# Mutating a minibinder against an acyl carrier protein

The target is an acyl carrier protein from Pseudonocardiaceae.

Target sequence: MTEGKTGLDRRQVVETSIGVLAEMVRRPAETISEQTRLFEELGLDSVNTLELLMHLEELLRFQFDADTLEQRYLETVGTLASYVVDQAGR

Starting binder: NKKKEILKKKIKRYLKIFMKMAKIFDKENGVDDDDEEDDDEEYEELIKIFKKYAEKGPSGSKALAAFLKEALEALEKQ

This is the structural model for those sequences.
Amino acid sequence: MTEGKTGLDRRQVVETSIGVLAEMVRRPAETISEQTRLFEELGLDSVNTLELLMHLEELLRFQFDADTLEQRYLETVGTLASYVVDQAGR
Amino acid sequence: NKKKEILKKKIKRYLKIFMKMAKIFDKENGVDDDDEEDDDEEYEELIKIFKKYAEKGPSGSKALAAFLKEALEALEKQ
């Protein structure tokens, strides 16, 4: 039972994202960190990114808002995690 | 029928997110097959997404195919 927390834990989001990414790109999870760039390092494109977001919605039980989604939030695992925490806290 | 409406809304939301991603990642300003006017033709929107994913190659097709299969199964049973 959460401590009445209304949002997600950022570390949880980072770890969940790393797990999904590792499986999607078939890399060991330890090679992925919150500084890892989604596009330039992992080679994600619009399709792979959508797949990542779908997995995160299911695993973390929140919903992305297309109107607030911007390129800067998708630069690294860490920026994505911060965006997710911000969206879930709203 | 309520489940069908919920799935339809989910599909439309993912379509909006995907179109946003396409503009961000592919640097295409407005893919120019915009017959999608937000009406009730969810199958046509799914076909557009599938066609676009097929053009990008096989890596994206798996994720989209799984999503489309799940969406179609839900619509068929509800």

All structures and binding changes here come from computer predictions, not measurements.

## 1. M21L/I24W

M21L/I24W scores above the starting design and becomes the baseline. The start has no reliably modelled binding position, but the mutant settles into one. On binder helix 1, L21 rests against target S46, T49 and L50, while W24 spreads across target L69, E70, Q71 and L74. These nonpolar side chains plausibly anchor the helix, though their separate contributions are unknown.

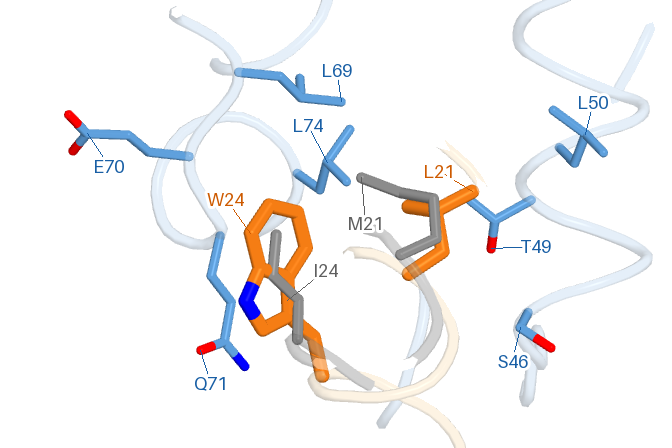
M21L/I24W beside target S46, T49, L50, L69, E70, Q71 and L74, with old side chains gray, new ones orange and target residues blue. Here and below, any dashes link polar atoms that lie close in one sampled model; the text goes by what most predictions agree on, which may be fewer bonds.

## 2. A22L/F25I/G57S

Predicted binding is stronger with A22L/F25I/G57S, and all three carry forward. L22 presses against target S46, which alanine only grazed. The smaller I25 keeps target F39, D45 and T49 but gives up S46 and L74, and loop residue S57 finds target V47. Binder I17 gains target L69 and binder L21 forms a backbone hydrogen bond to target S46, suggesting a better-seated helix.

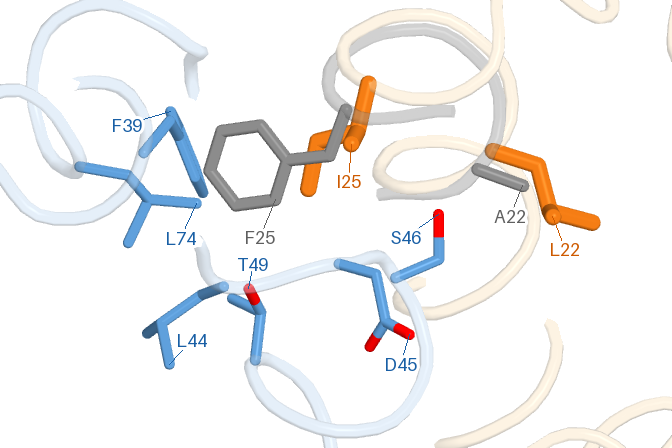
F25I and A22L near target F39, D45, S46, T49 and L74.

## 3. I17M/K62R

I17M/K62R scores level with the baseline and is not kept. Methionine retains isoleucine's contacts with target L50, A66 and L69 and adds target L53 and F64, while R62 loses lysine's faint touch on target E51. The longer reach brings no net benefit in this pairing.

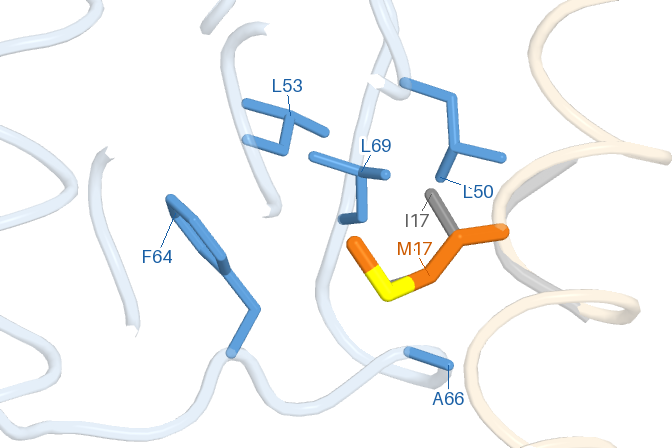
I17M among target L50, L53, F64, A66 and L69.

## 4. L21P/Y53W

L21P/Y53W is expected to be a much weaker binder and is dropped. No dependable binding position remains. Proline disrupts helices, making it the likelier cause: it replaces the leucine that met target S46, T49 and L50, whereas binder Y53, on helix 2, only brushed target V47.

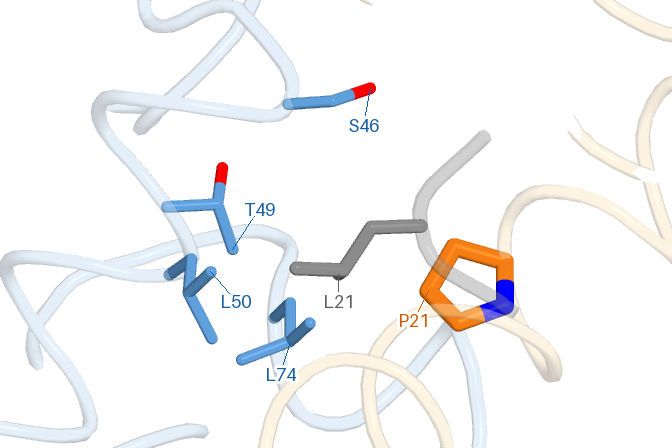
L21P with target S46, T49, L50 and L74.

## 5. K20H/F67Y

Predicted affinity is essentially unchanged by K20H/F67Y, so the baseline stays. Binder K20 hydrogen-bonds to the backbone of target A66, D67 and L69; the shorter histidine reaches only A66. On helix 3, Y67 loses phenylalanine's contact with target M54. Binder L64 picks up target E51 and M54, perhaps compensating.

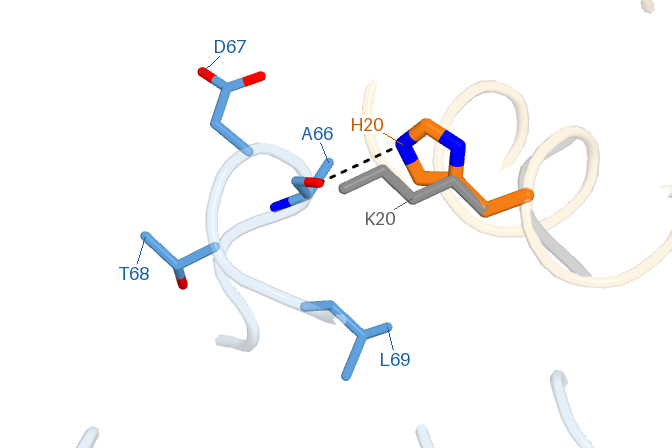
K20H beside target A66, D67, T68 and L69.

## 6. D26E/Y53E

D26E/Y53E scores about the same as the baseline and is set aside. The longer E26 keeps aspartate's hydrogen bond to target S46 and adds one to its backbone, while binder E53 stays peripheral. Binder S59 gains a hydrogen bond to target E51, but binder L21 loses its bond to target S46.

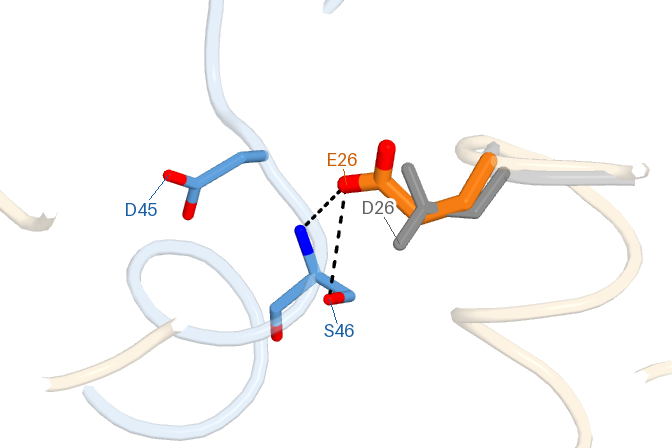
D26E next to target D45 and S46.

## 7. L21H/W24T/S61L

Predicted binding is far weaker for L21H/W24T/S61L, which is discarded. The complex again lacks a reliable arrangement. Both large nonpolar residues from the first mutant become polar, and leucine cannot supply the side-chain hydrogen bond from binder S61 to target E51. Any of these losses could matter.

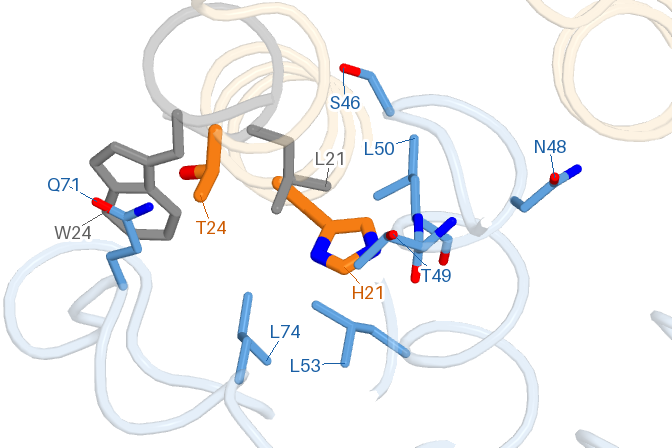
L21H and W24T, laid onto the earlier design's pose, with target S46, T49, L50, Q71 and L74.

## 8. D26E/A63I

D26E/A63I is superior by the score and becomes the baseline. E26 again bonds to the side chain and backbone of target S46. On helix 3, I63 lies against target M54 and H55, which alanine scarcely reached. Binder F50 and L64 gain target V47 and E51, respectively. Since D26E brought no gain alongside Y53E, the larger nonpolar I63 is a plausible contributor, but it is never tested alone.

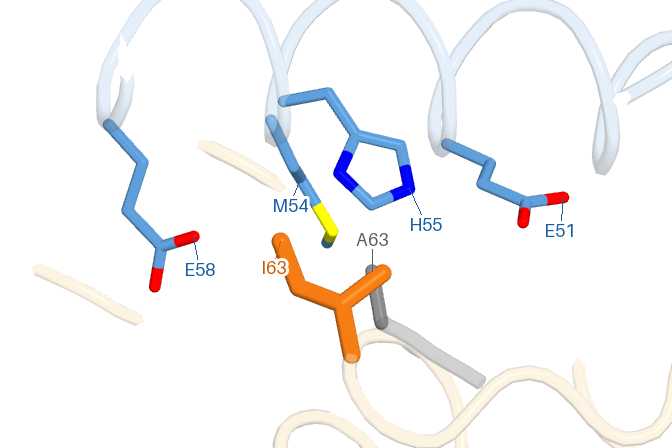
A63I facing target E51, M54, H55 and E58.

## 9. I25H/S57M

I25H/S57M scores below the baseline and is not adopted. H25 meets target F39 and D45 as isoleucine does, but its polar ring may suit the phenylalanine less well. M57 trades serine's hydrogen bond to target N48 for contact with target V47, and binder E26 loses a hydrogen bond to target S46.

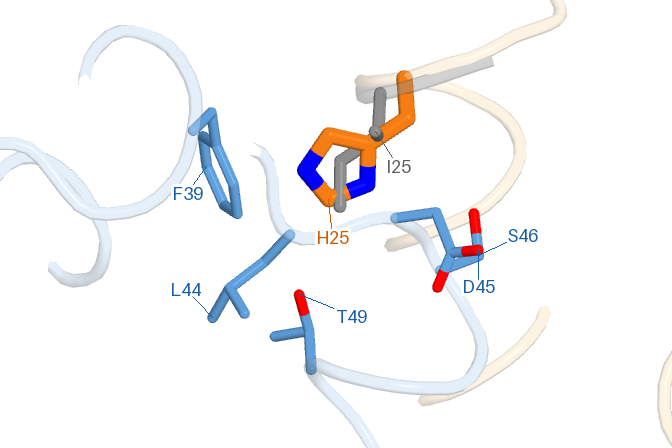
I25H near target F39, L44, D45, S46 and T49.

## 10. W24Y/S59D

Predicted affinity is lower with W24Y/S59D, so the baseline holds. Tyrosine hydrogen-bonds to target L69 and Q71 but loses tryptophan's nonpolar contact with target L69 and L74. In the binder's loop, D59 puts a negative charge near target E51. Reduced leucine coverage and charge repulsion are both possible causes.

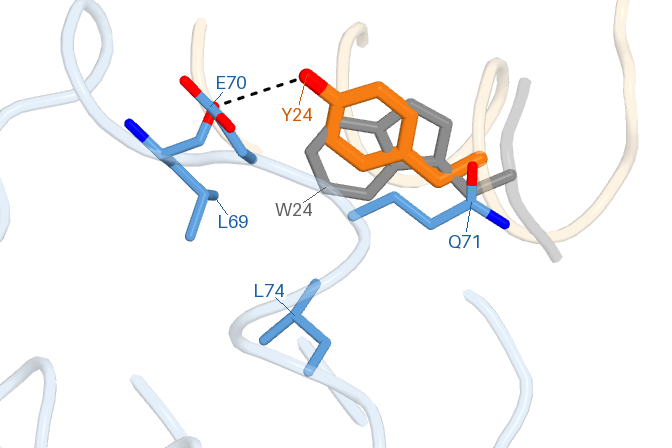
W24Y against target L69, E70, Q71 and L74.

## 11. R13M/Y14H/F50Q

R13M/Y14H/F50Q is inferior by the score and is left behind. M13 touches target D65 and A66 but forfeits arginine's salt bridge to target E57 and hydrogen bond to the target F64 backbone. H14 preserves tyrosine's contacts, while Q50 loses phenylalanine's hold on target V47 and L50. Binder K20, S57 and S61 each lose a hydrogen bond, so the cost may be widely shared.

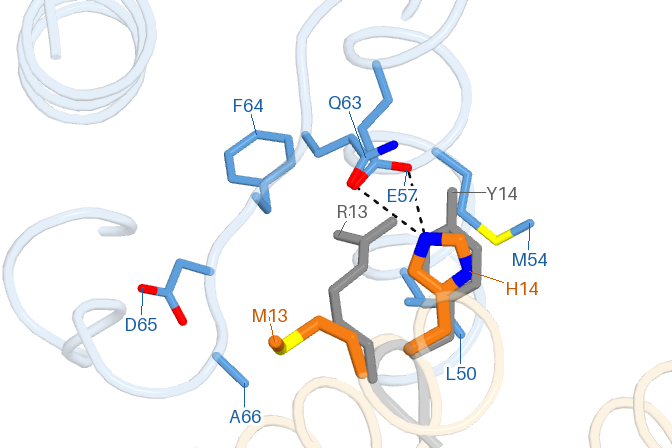
R13M and Y14H with target M54, E57, Q63, F64, D65 and A66.

## 12. F18W/F50H

F18W/F50H scores far below the baseline and is dropped. W18 keeps phenylalanine's contacts with target S46, V47 and L50 and adds a hydrogen bond to S46. Binder H50 loses target V47 and L50, and binder S61 and L64 lose target E51 and V47, respectively. A polar residue at 50 or extra bulk at 18 may unsettle this nonpolar cluster.

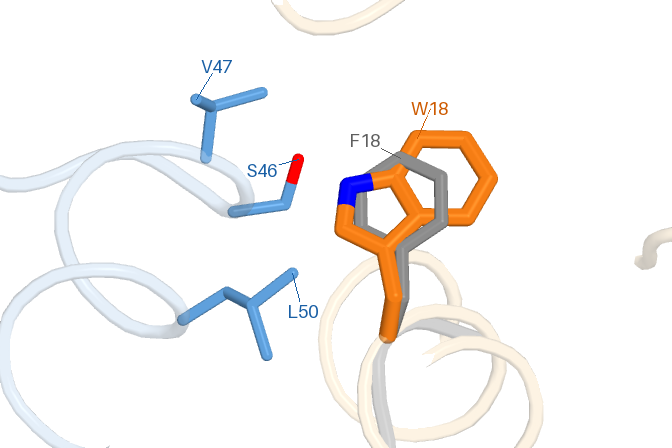
F18W beside target S46, V47 and L50.

## 13. Y14L/K16F

Y14L/K16F leaves predicted binding about where it was and is not retained. L14 keeps target M54 but loses tyrosine's hydrogen bond to target E57, and F16 only skims target A66, which lysine contacted. Binder S59 gains target V47 and N48 as other contacts fade. The bond from binder Y14 therefore looks dispensable here.

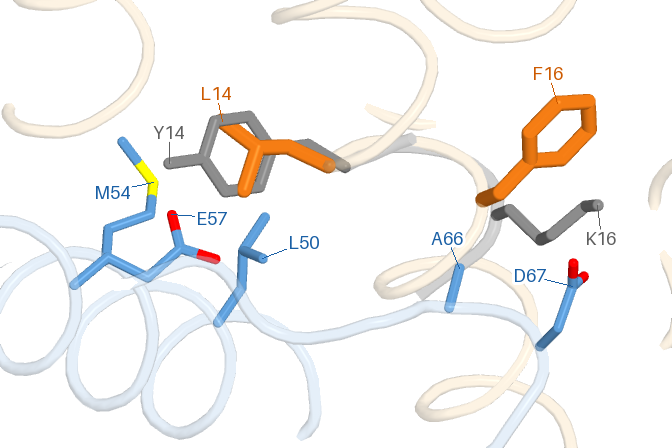
Y14L and K16F near target L50, M54, E57, A66 and D67.

## 14. I17L/F18L/A54R

I17L/F18L/A54R is expected to bind much more weakly, and the baseline stands. L17 gains target F64 but loses target L50 and L69. Binder L18, R54 and F50 all lose target V47. Stripping cover from these nonpolar target residues probably contributes, and a long, charged arginine seems a poor replacement for alanine beside a valine.

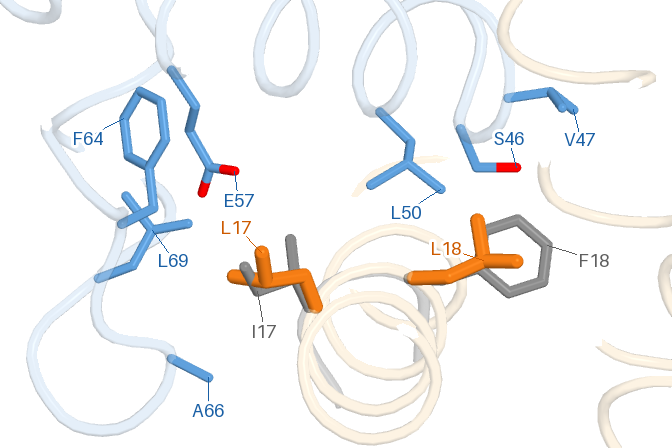
I17L and F18L among target S46, V47, L50, F64, A66 and L69.

## 15. Y53R/L64I

Y53R/L64I scores above the baseline and replaces it. R53, like tyrosine, only grazes target S46 and V47, while I64 keeps target E51 and loses V47. These contacts do not explain the gain, though arginine's positive charge may suit the acidic target.

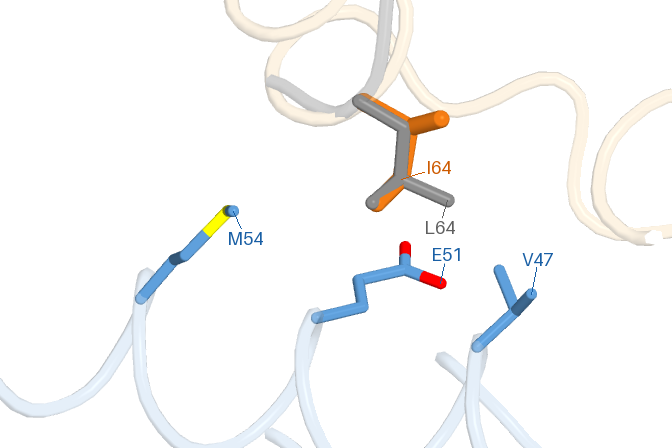
L64I with target V47, E51 and M54.

## 16. G30A/A54V

Predicted affinity is higher for G30A/A54V, which becomes the baseline. Binder position 30, in a loop, has no lasting target contact before or after. On helix 2, V54 meets target V47 as alanine did, perhaps filling the space more snugly. Binder I64 gains target L50, while binder F50 loses target V47.

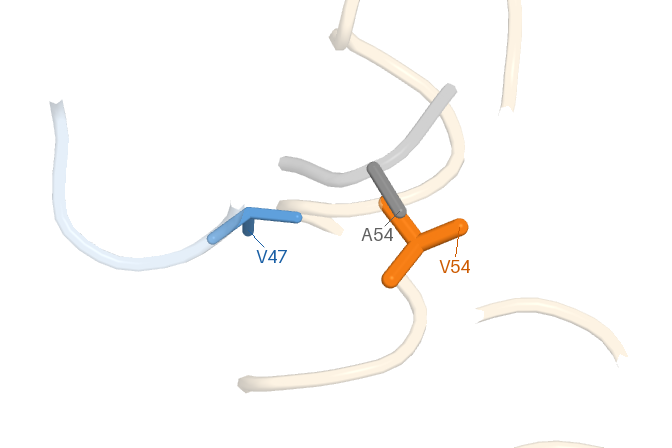
A54V next to target V47.

## 17. F18V/K20I/R53L

F18V/K20I/R53L is far inferior by the score and is discarded. V18 touches target L50 instead of S46, and binder L53 remains marginal. I20 cannot make lysine's hydrogen bonds to the backbone of target A66, D67 and L69. Histidine, tolerated earlier, kept one such bond, so losing them all may matter. Binder I17, I25 and I64 also lose contacts.

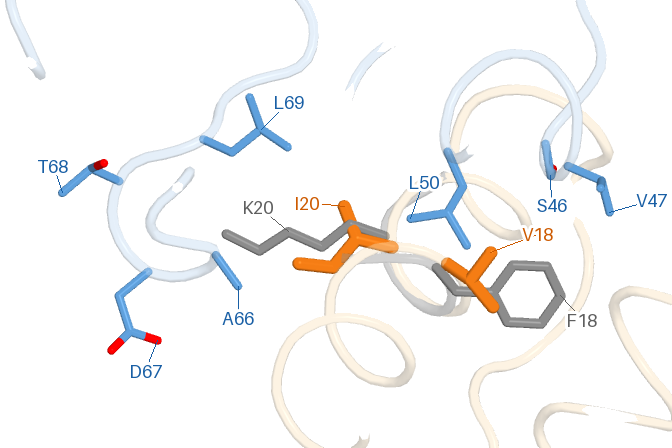
K20I and F18V with target S46, V47, L50, A66, D67 and L69.

## 18. K9A/E42T

K9A/E42T makes no appreciable difference to predicted binding and is not kept. Neither binder position contacts the target consistently, before or after, which fits the flat result.

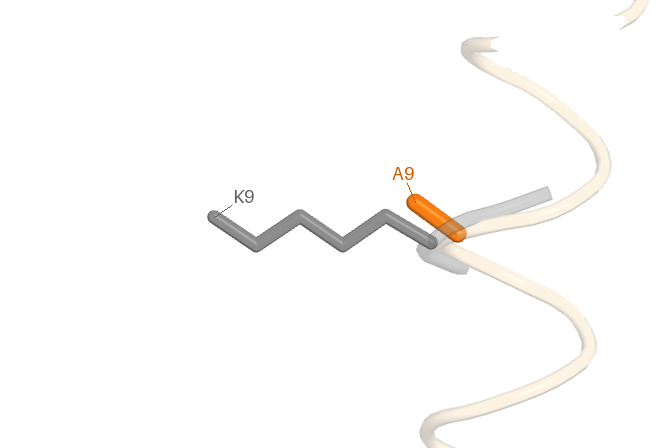
K9A, with no target residue close enough to draw.

## The best design and what the target favors

Mutant 16 is the best overall, scoring far above the start with a confidently modelled interface. It carries M21L, A22L, I24W, F25I, D26E, G30A, Y53R, A54V, G57S, A63I and L64I.

Final binder: NKKKEILKKKIKRYLKIFMKLLKWIEKENAVDDDDEEDDDEEYEELIKIFKKRVEKSPSGSKIIAAFLKEALEALEKQ

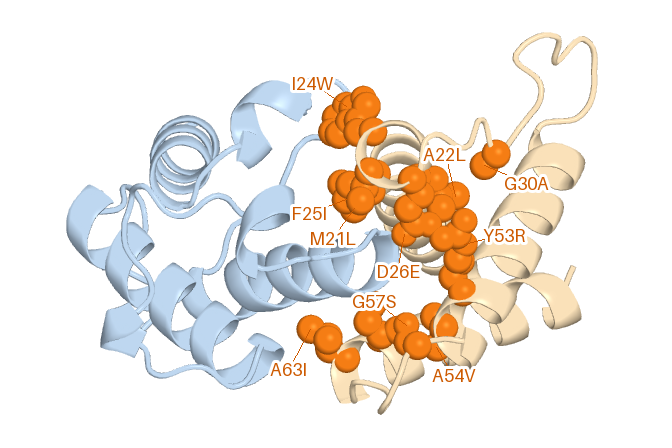
The final complex, target pale blue and binder pale orange, with side chains that differ from the start as orange spheres.

The predictions favor a nonpolar face on binder helix 1: I17 and L21 around target L50, F18 and L22 against target S46, I25 at target F39, and the broad ring of W24 over target L69 and L74. The other helices extend this face, with binder F50 on target L50, V54 on target V47, and I63 and I64 on target M54.

Around it, the favored design places polar partners: binder R13 pairs with target E57, K20 donates hydrogen bonds to the target backbone at A66, D67 and L69, and E26 and S61 bond to target S46 and E51, respectively. Binder positions 9, 14, 16 and 42 appear more forgiving.

The predictions disfavor mutants with proline at binder 21, polar replacements at 21, 24, 25 or 50, arginine at 54, isoleucine at 20, or a larger or smaller residue in place of F18. Each of these comes with other mutations, so the warnings are inferences from combinations.